# A nanobody against a LexA DNA-binding domain

A lone phenylalanine is the only aromatic residue at this site, a patch of helices and loops on a LexA DNA binding domain-containing protein from Eubacteriales. The binder is a 125-residue nanobody. Nothing here has been measured: the structures and all effects on binding are a model's predictions.

Target sequence: MQKHPPRNHEKRIQIMEYMLNFATEQGRQPSVREIGIAAGLQSTSTTAGYLKRMVNEGLLAKSEKAKRSYFVTGYAAEMLRGKAS

Starting nanobody: EVQLVESGGGLVQPGGSLRLSCAASGFTLTSYTMAWFRQAPGKEREGVSGIWTVLGLTYYADSVKGRFTISSDNAKNTVYLQMNSLRPEDTAVYYCARPGEPIWGPVREELFDYWGKGTLVTVSS

Co-folded model of the target and the binder:
């Protein structure tokens, strides 16, 4: 059985790493627009779709305290750490 | 019940050092962002540093970069703030804080729900 890793995994990792680095460096979460530019996505609508799917997958969360902001979850952090070891 | 207890504050001369501790109970330290905030008299509380130990991520405000180091001892469920080269403007009550959700994000007061009572640091000649 010959299967490629889903292309969505690479983009998801790219987005999460960007968000983590951005928050560390800038002291705030990146906007949907900033994420889209960094990830090479064509529009804010396309980017929002990616982020919504990542929330449904448990990789991102929206905080009740900071609406309209997305955050990398502890679940995603554990997955990223496991891949790096 | 979530509890955060700060200790290690005191009076120190400029150029001196102090190490603050934040003993956490009621949750596993590594599941959350942990942060230090400070509030000087007459000023708003400001974020100082944050740590998310799962990924080894740390944050420092520009005013403390190179002088302060945040760390954790997960076995003791404790976060530390090593403060070196202290200046009079570092005088403040220092608070340990945790957000309501297990997320990595900016060290901003509105994102944090659990707070210690604070420990006073005075830097004076």
């Amino acid at each position: 059985m010959q299967k490629h890793p889903p292309r969505n995994h690479e983009k998801r990792i790219q987005i999460m790493e960007y968000m983590l680095n951005f928050a560390t460096e800038q002291g705030r979460q990146p906007s949907v627009r900033e994420i889209g530019i960094a990830a090479g996505l064509q529009s804010t609508s396309t980017t929002a779709g990616y982020l919504k799917r990542m929330v449904n997958e448990g990789l991102l969360a929206k905080s009740e305290k900071a609406k309209r902001s997305y955050f990398v979850t502890g679940y995603a952090a554990e997955m990223l750490r496991g891949k790096a070891s | 019940e979530v509890q955060l207890v700060e200790s290690g504050g005191g009076l120190v001369q400029p150029g001196g050092s102090l190490r603050l501790s934040c003993a956490a109970s009621g949750f596993t330290l590594t599941s959350y962002t942990m942060a230090w905030f400070r509030q000087a008299p007459g000023k708003e509380r400001e974020g100082v540093s944050g740590i998310w130990t799962v990924l080894g991520l740390t944050y420092y405000a520009d005013s403390v970069k190179g002088r302060f180091t945040i760390s954790s001892d997960n076995a003791k469920n404790t976060v530390y703030l090593q403060m070196n080269s202290l200046r009079p403007e570092d005088t403040a009550v220092y608070y340990c804080a945790r957000p309501g959700e297990p997320i990595w994000g900016p060290v901003r007061e509105e994102l944090f729900d659990y707070w210690g009572k604070g420990t006073l640091v005075t830097v004076s000649s």

Numbering runs sequentially along each chain, without an antibody scheme. Mutations are always in the nanobody, and each design is made from and compared with the incumbent, the best design so far. The first incumbent is the starting nanobody, which the model cannot place reliably on the target.

## The CDR2 and CDR3 loops

The first design puts arginine in place of Trp104 and leucine in place of Gly105, both in CDR3, where no contacts can yet be assigned. Predicted binding is reduced. The pose remains uncertain, so the structure offers no explanation.

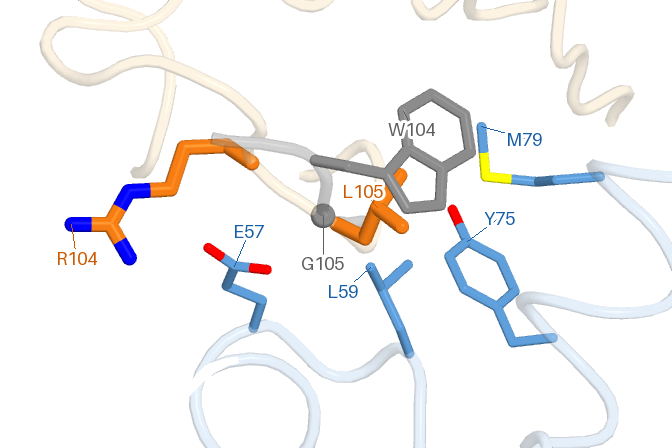
Arg104 and Leu105 with target Glu57, Leu59, Tyr75 and Met79; in close-ups, old side chains are gray, new ones orange and target residues blue. Each close-up shows one of several predicted models, with close polar atoms joined by dashes; the text counts only contacts that most of the models share.

Next come valine in place of Leu57 in CDR2, and valine in place of Pro102 and histidine in place of Trp104 in CDR3. None of the old residues has a known partner. The combination is predicted to destabilize the complex, which still has no dependable pose. Both designs so far remove Trp104, but neither isolates its effect.

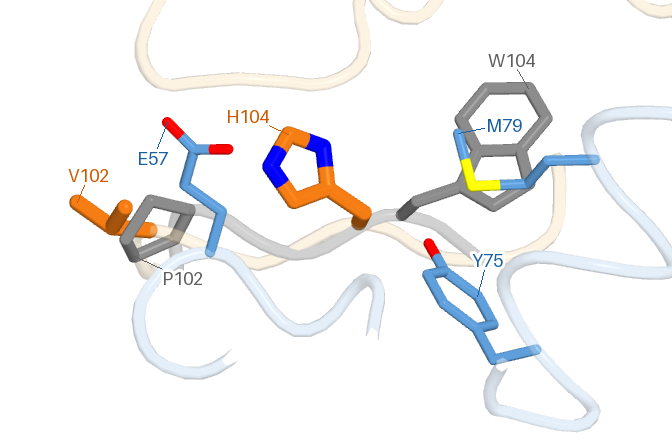
His104 and Val102 with target Glu57, Tyr75 and Met79.

Within CDR2, phenylalanine goes in place of Leu57 and valine in place of Thr58, again with no established contacts to lose. Predicted binding is reduced here too. Adding a ring and removing a hydroxyl leave the nanobody's placement unresolved.

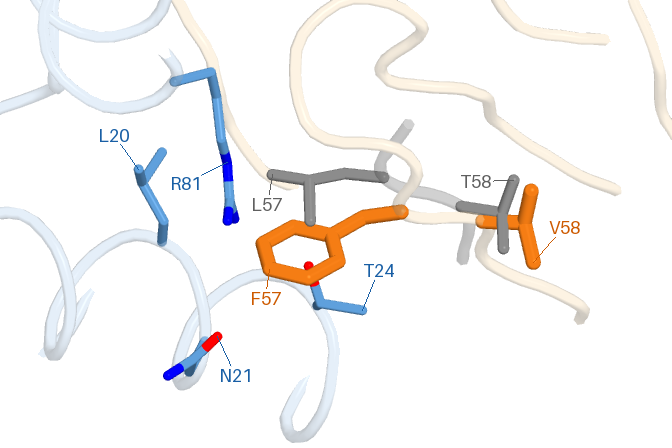
Phe57 and Val58 with target Leu20, Asn21, Thr24 and Arg81.

Aspartate in place of Arg108 reverses the charge of a CDR3 residue whose partners are unknown. Predicted binding is essentially unchanged. The pose is still unsettled, and the incumbent stays.

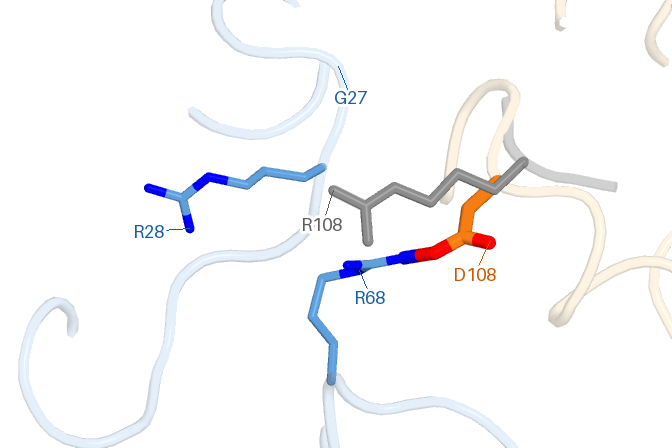
Asp108 with target Gly27, Arg28 and Arg68.

Another design has lysine in place of Arg108 and histidine in place of Leu111, which also lacks assigned contacts. The pair is predicted to destabilize the complex, and no reliable pose emerges. Since position 108 tolerates a charge reversal, losing the hydrophobic leucine is the likelier cause, though it is not tested alone.

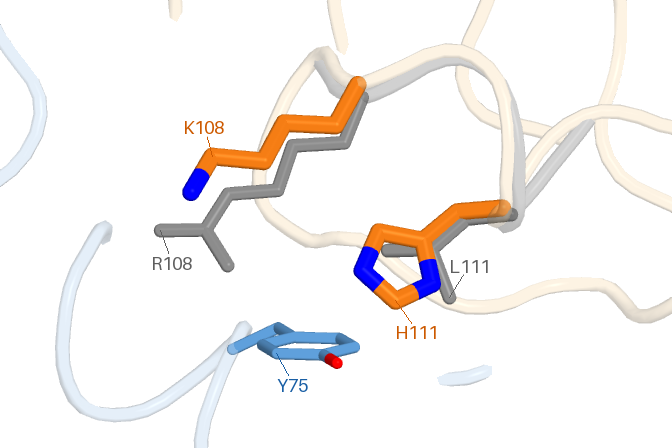
His111 and Lys108 with target Tyr75.

## CDR3 and the target's Gly27 loop

Threonine in place of Val107, whose surroundings are likewise undefined, exchanges a methyl for a hydroxyl. Predicted binding is improved, and this design becomes the incumbent. The nanobody now has a credible pose, with Thr107 grazing target Gly27. A polar group may suit the exposed backbone there, but so light a contact does not explain the gain.

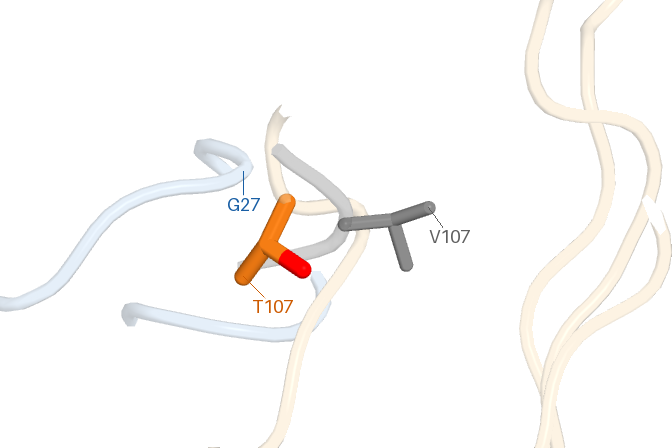
Thr107 with target Gly27.

The following design carries aspartate in place of Pro106 and proline in place of Thr107. The old proline brushes target Gly27 and Arg28, and the threonine only Gly27. Together the mutations are predicted to stabilize the complex, and both are carried forward. Pro107 packs against Gly27, Asp106 lightly touches target Gly27, Arg28 and Gln29, and the nanobody's Val54 gains contact with target Arg81. Glycine leaves its backbone accessible, so a rigid proline ring may fit well against it, although this design cannot apportion the credit.

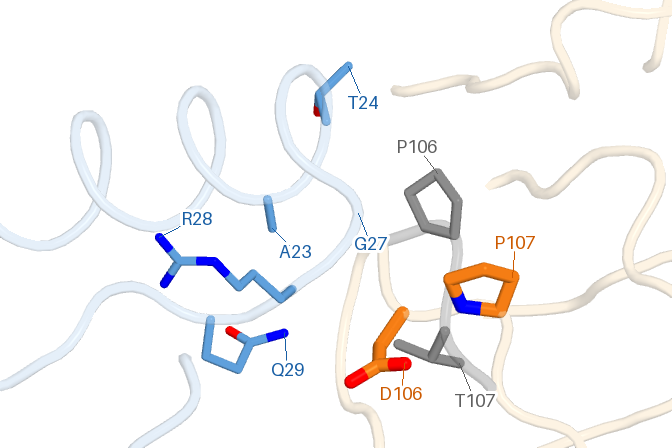
Asp106 and Pro107 with target Ala23, Thr24, Gly27, Arg28 and Gln29.

## CDR1, CDR2 and the target's Glu78 helix

CDR2 receives asparagine in place of Val54, isoleucine in place of Leu55 and serine in place of Thr58. In the incumbent, Val54 rests on target Glu78 and Arg81, Leu55 lies against target Leu20, Ala77 and Leu80, and Thr58 skims target Thr24. Predicted binding is sharply reduced, and the model can no longer place the nanobody. A polar amide and a differently branched side chain may spoil the nonpolar fit against the helices, but no single mutation can be blamed.

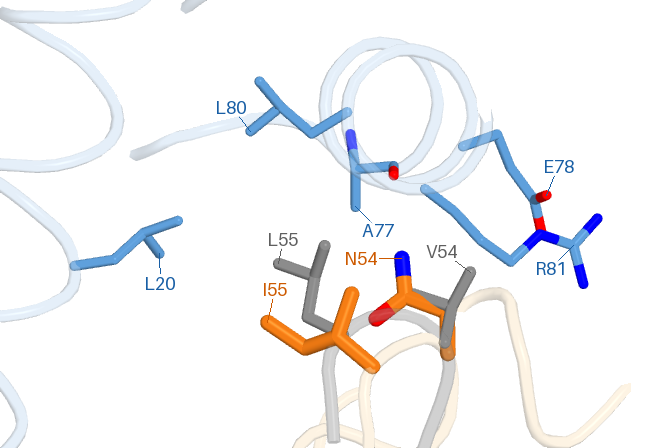
Ile55 and Asn54 with target Leu20, Ala77, Glu78, Leu80 and Arg81.

In CDR1, threonine in place of Ser31 adds a methyl to a residue with no consistent target contact. This leaves predicted binding about the same, and the incumbent stands. Thr31 just reaches target Gly74 and Glu78, while the nanobody's Leu55 loses target Leu80; the two small changes may cancel.

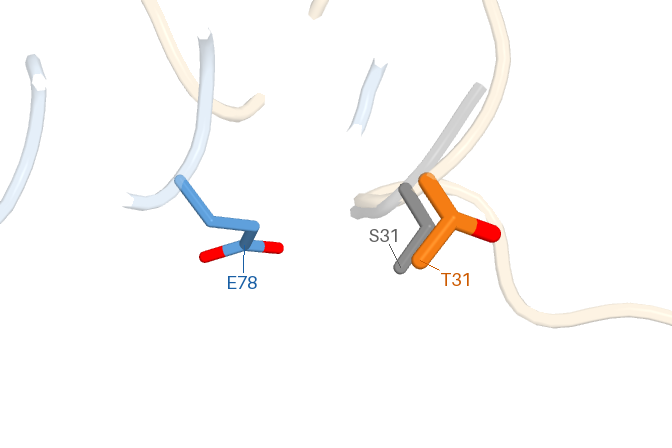
Thr31 with target Glu78.

## CDR3 between the target's loops

Threonine in place of Ser31 is now paired with threonine in place of Pro107. The serine has no steady partner, and the proline sits against target Gly27. This design is predicted to destabilize the complex. Thr31 finds no lasting contact, while Thr107 hydrogen-bonds to the Gly27 backbone. The nanobody's Trp52, Tyr59 and Trp104 gain packing, but its Val54, Leu55 and Glu101 lose target Arg81, Leu80 and Phe71, respectively. The new bonds seem to come with a less favorable seating of the whole nanobody.

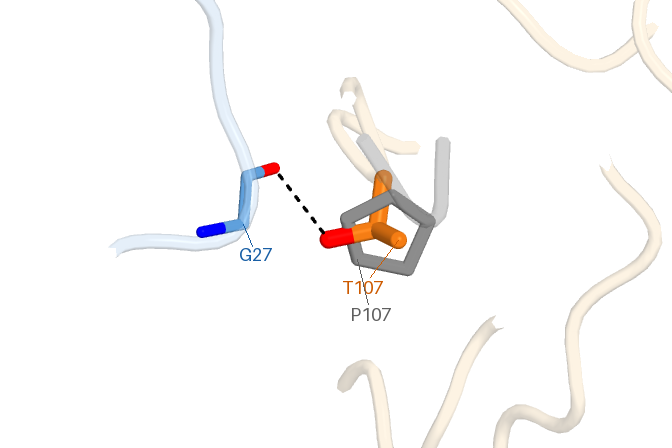
Thr107 with target Gly27.

The next pairing is threonine in place of the noncontacting Ser31 and serine in place of Gly105, which lightly touches target Ala23, Gly27 and Arg28. The model predicts a large reduction in binding and gives no trustworthy pose. The threonine is neutral alone, so suspicion falls on the serine, which this version of the loop may not accommodate.

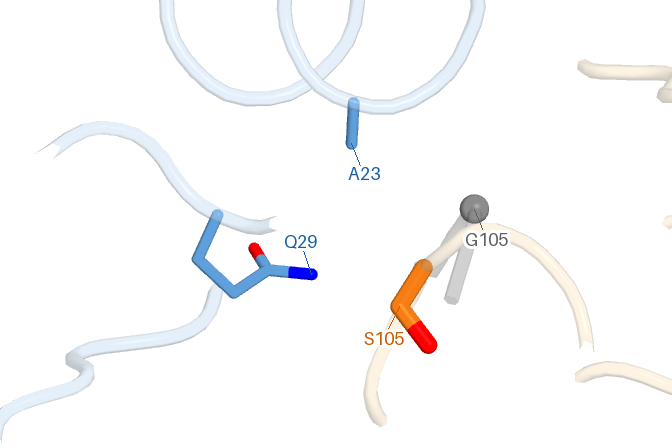
Ser105 with target Ala23 and Gln29.

Serine in place of Gly105 is also combined with threonine in place of Pro107, altering both the glycine near target Ala23, Gly27 and Arg28 and the proline packed on Gly27. The complex is predicted to be strongly destabilized. Ser105 only grazes target Gln29, and Thr107 hydrogen-bonds to the Gly27 backbone. The nanobody's Tyr59 gains Gly27, but packing on target Arg81, Leu80 and Phe71 is lost as before, suggesting a similar shift.

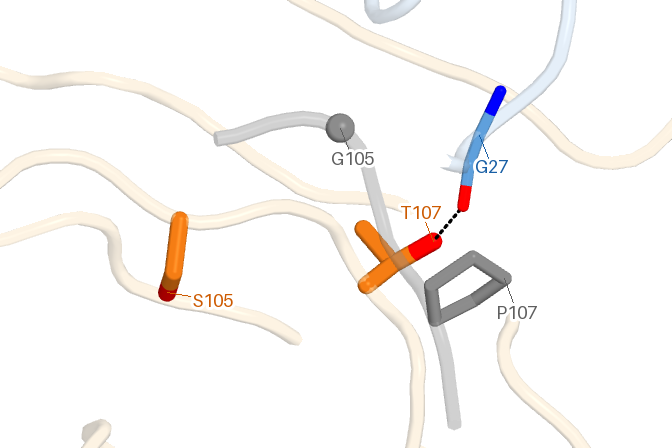
Ser105 and Thr107 with target Gly27.

Farther along CDR3, phenylalanine goes in place of Leu111, which packs against target Lys65 and Ala66. Predicted binding is greatly reduced, and the pose becomes unreliable. Both side chains are hydrophobic, so the problem is probably the size or flat shape of the ring.

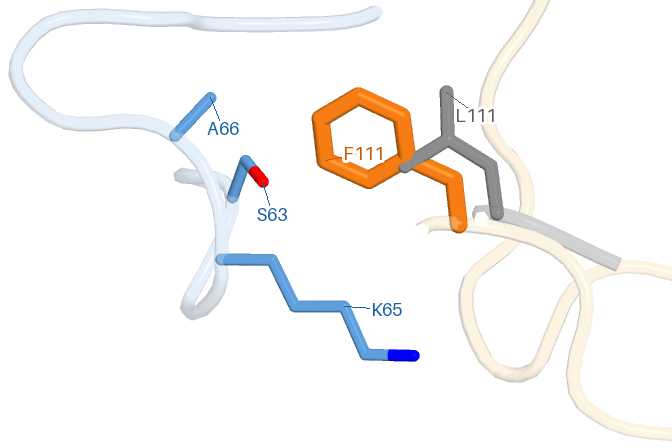
Phe111 with target Ser63, Lys65 and Ala66.

Threonine in place of Pro107, on its own, removes the ring lying on target Gly27. It is predicted to destabilize the complex severely. Thr107 hydrogen-bonds to the Gly27 backbone, the nanobody's Trp104 bonds to the backbone of target Val72, and its Tyr59 and Asp106 gain packing. However, its Trp52 loses target Leu20 and Thr73, and its Val54 loses target Arg81. Threonine outdid valine earlier, but proline is preferred here, perhaps because it holds CDR3 in a shape that lets CDR2 seat properly.

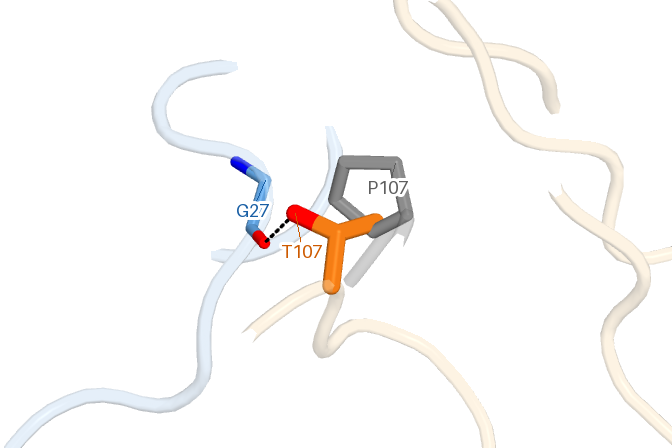
Thr107 as a single mutation, with target Gly27.

Another design has asparagine in place of Ser31 and lysine in place of Glu101. Ser31 has no regular contact, whereas Glu101 packs against target Ser63 and Phe71 and hydrogen-bonds to Ser63 and the backbone of target Glu64. Predicted binding is much reduced, with no reliable pose left. Lysine cannot accept hydrogen bonds as glutamate does and may be repelled by target Lys65, though the asparagine could also contribute.

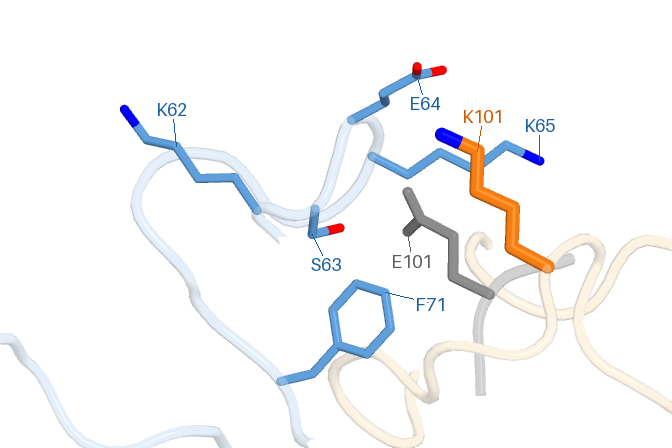
Lys101 with target Lys62, Ser63, Glu64, Lys65 and Phe71.

Serine in place of Gly105 is then made alone, at the residue that brushes target Ala23, Gly27 and Arg28. The model predicts strong destabilization and cannot settle on a pose. With Asp106 next door, the loop may need glycine's small size or backbone freedom.

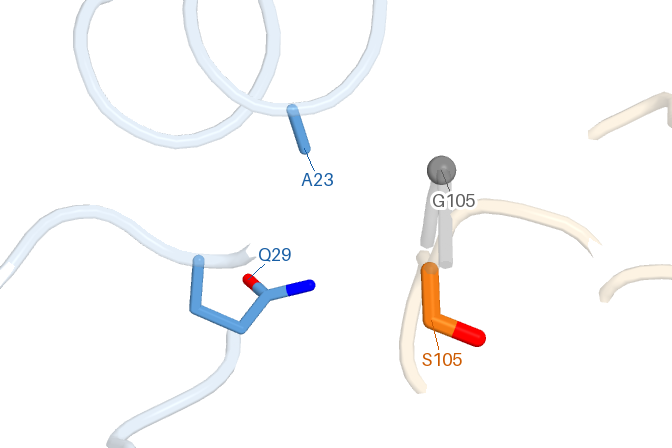
Ser105 as a single mutation, with target Ala23 and Gln29.

A further design combines threonine in place of Ser31, serine in place of Gly105 and proline in place of Asp106. Ser31 has no steady partner, Gly105 skims target Ala23, Gly27 and Arg28, and Asp106 skims target Gly27, Arg28 and Gln29. Predicted binding is improved, making this the incumbent. Thr31 packs against target Gly74 and Glu78, Ser105 against target Phe71, and Pro106 against target Ala23 and Gly27. The nanobody's Trp52 and Tyr59 gain packing and its Pro102 forms a backbone hydrogen bond with target Gly74, while Val54 loses target Arg81 and Glu101 loses target Ser63. The same threonine and serine fare far worse with Asp106, so restoring the proline makes the difference in this background. Adjacent prolines plausibly shape the loop so that serine faces Phe71.

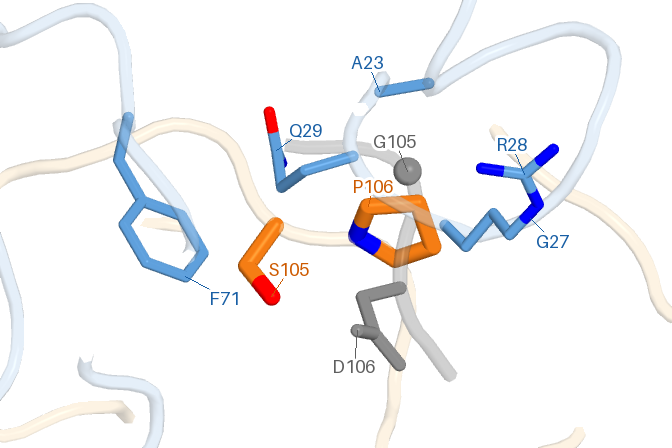
Pro106 and Ser105 with target Ala23, Gly27, Arg28, Gln29 and Phe71.

## The whole interface

That last design is the best overall, with a confidently modelled interface and predicted binding greatly improved over the start. Its net mutations are threonine in place of Ser31, serine in place of Gly105 and proline in place of Val107.

Final nanobody: EVQLVESGGGLVQPGGSLRLSCAASGFTLTTYTMAWFRQAPGKEREGVSGIWTVLGLTYYADSVKGRFTISSDNAKNTVYLQMNSLRPEDTAVYYCARPGEPIWSPPREELFDYWGKGTLVTVSS

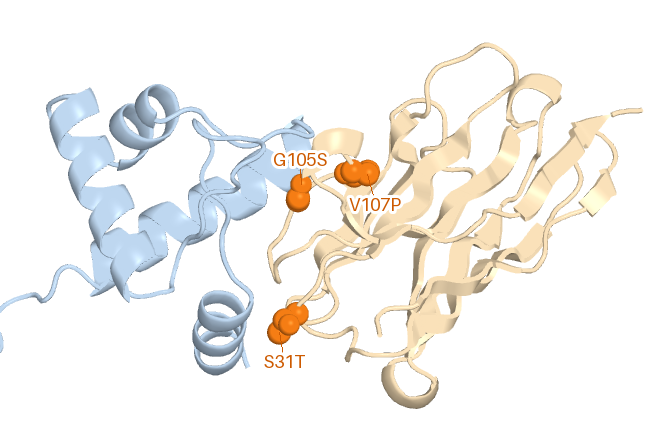
The final complex, with the target pale blue, the nanobody pale orange and side chains that differ from the start as orange spheres.

On the target's helices, the predictions favor a largely nonpolar surface. The nanobody's Trp52 spans target Leu20, Val72, Thr73, Gly74 and Ala77. Its aliphatic Val54, Leu55 and Leu57 together cover target Ala77, Glu78, Arg81 and Leu20, with the small Thr31 alongside on Gly74 and Glu78.

In CDR3, Trp104 packs against target Leu20 and Thr24 and hydrogen-bonds to Thr24, Gln29 and Val72, the last two through its backbone. The nanobody's Ile103, Ser105 and Leu111 surround target Phe71, and its acidic Asp113 forms a salt bridge with target Lys65. Several of these roles rest on modelled contacts alone. The clearest preference is for prolines at 106 and 107, beside the target's Gly27 loop.

The predictions disfavor phenylalanine at nanobody position 111, serine at 105 next to Asp106, and threonine in place of Pro107 despite its hydrogen bonds. On the weaker evidence of combined mutations, they also argue against replacing Trp104, putting lysine at 101 or disturbing the aliphatic residues of CDR2.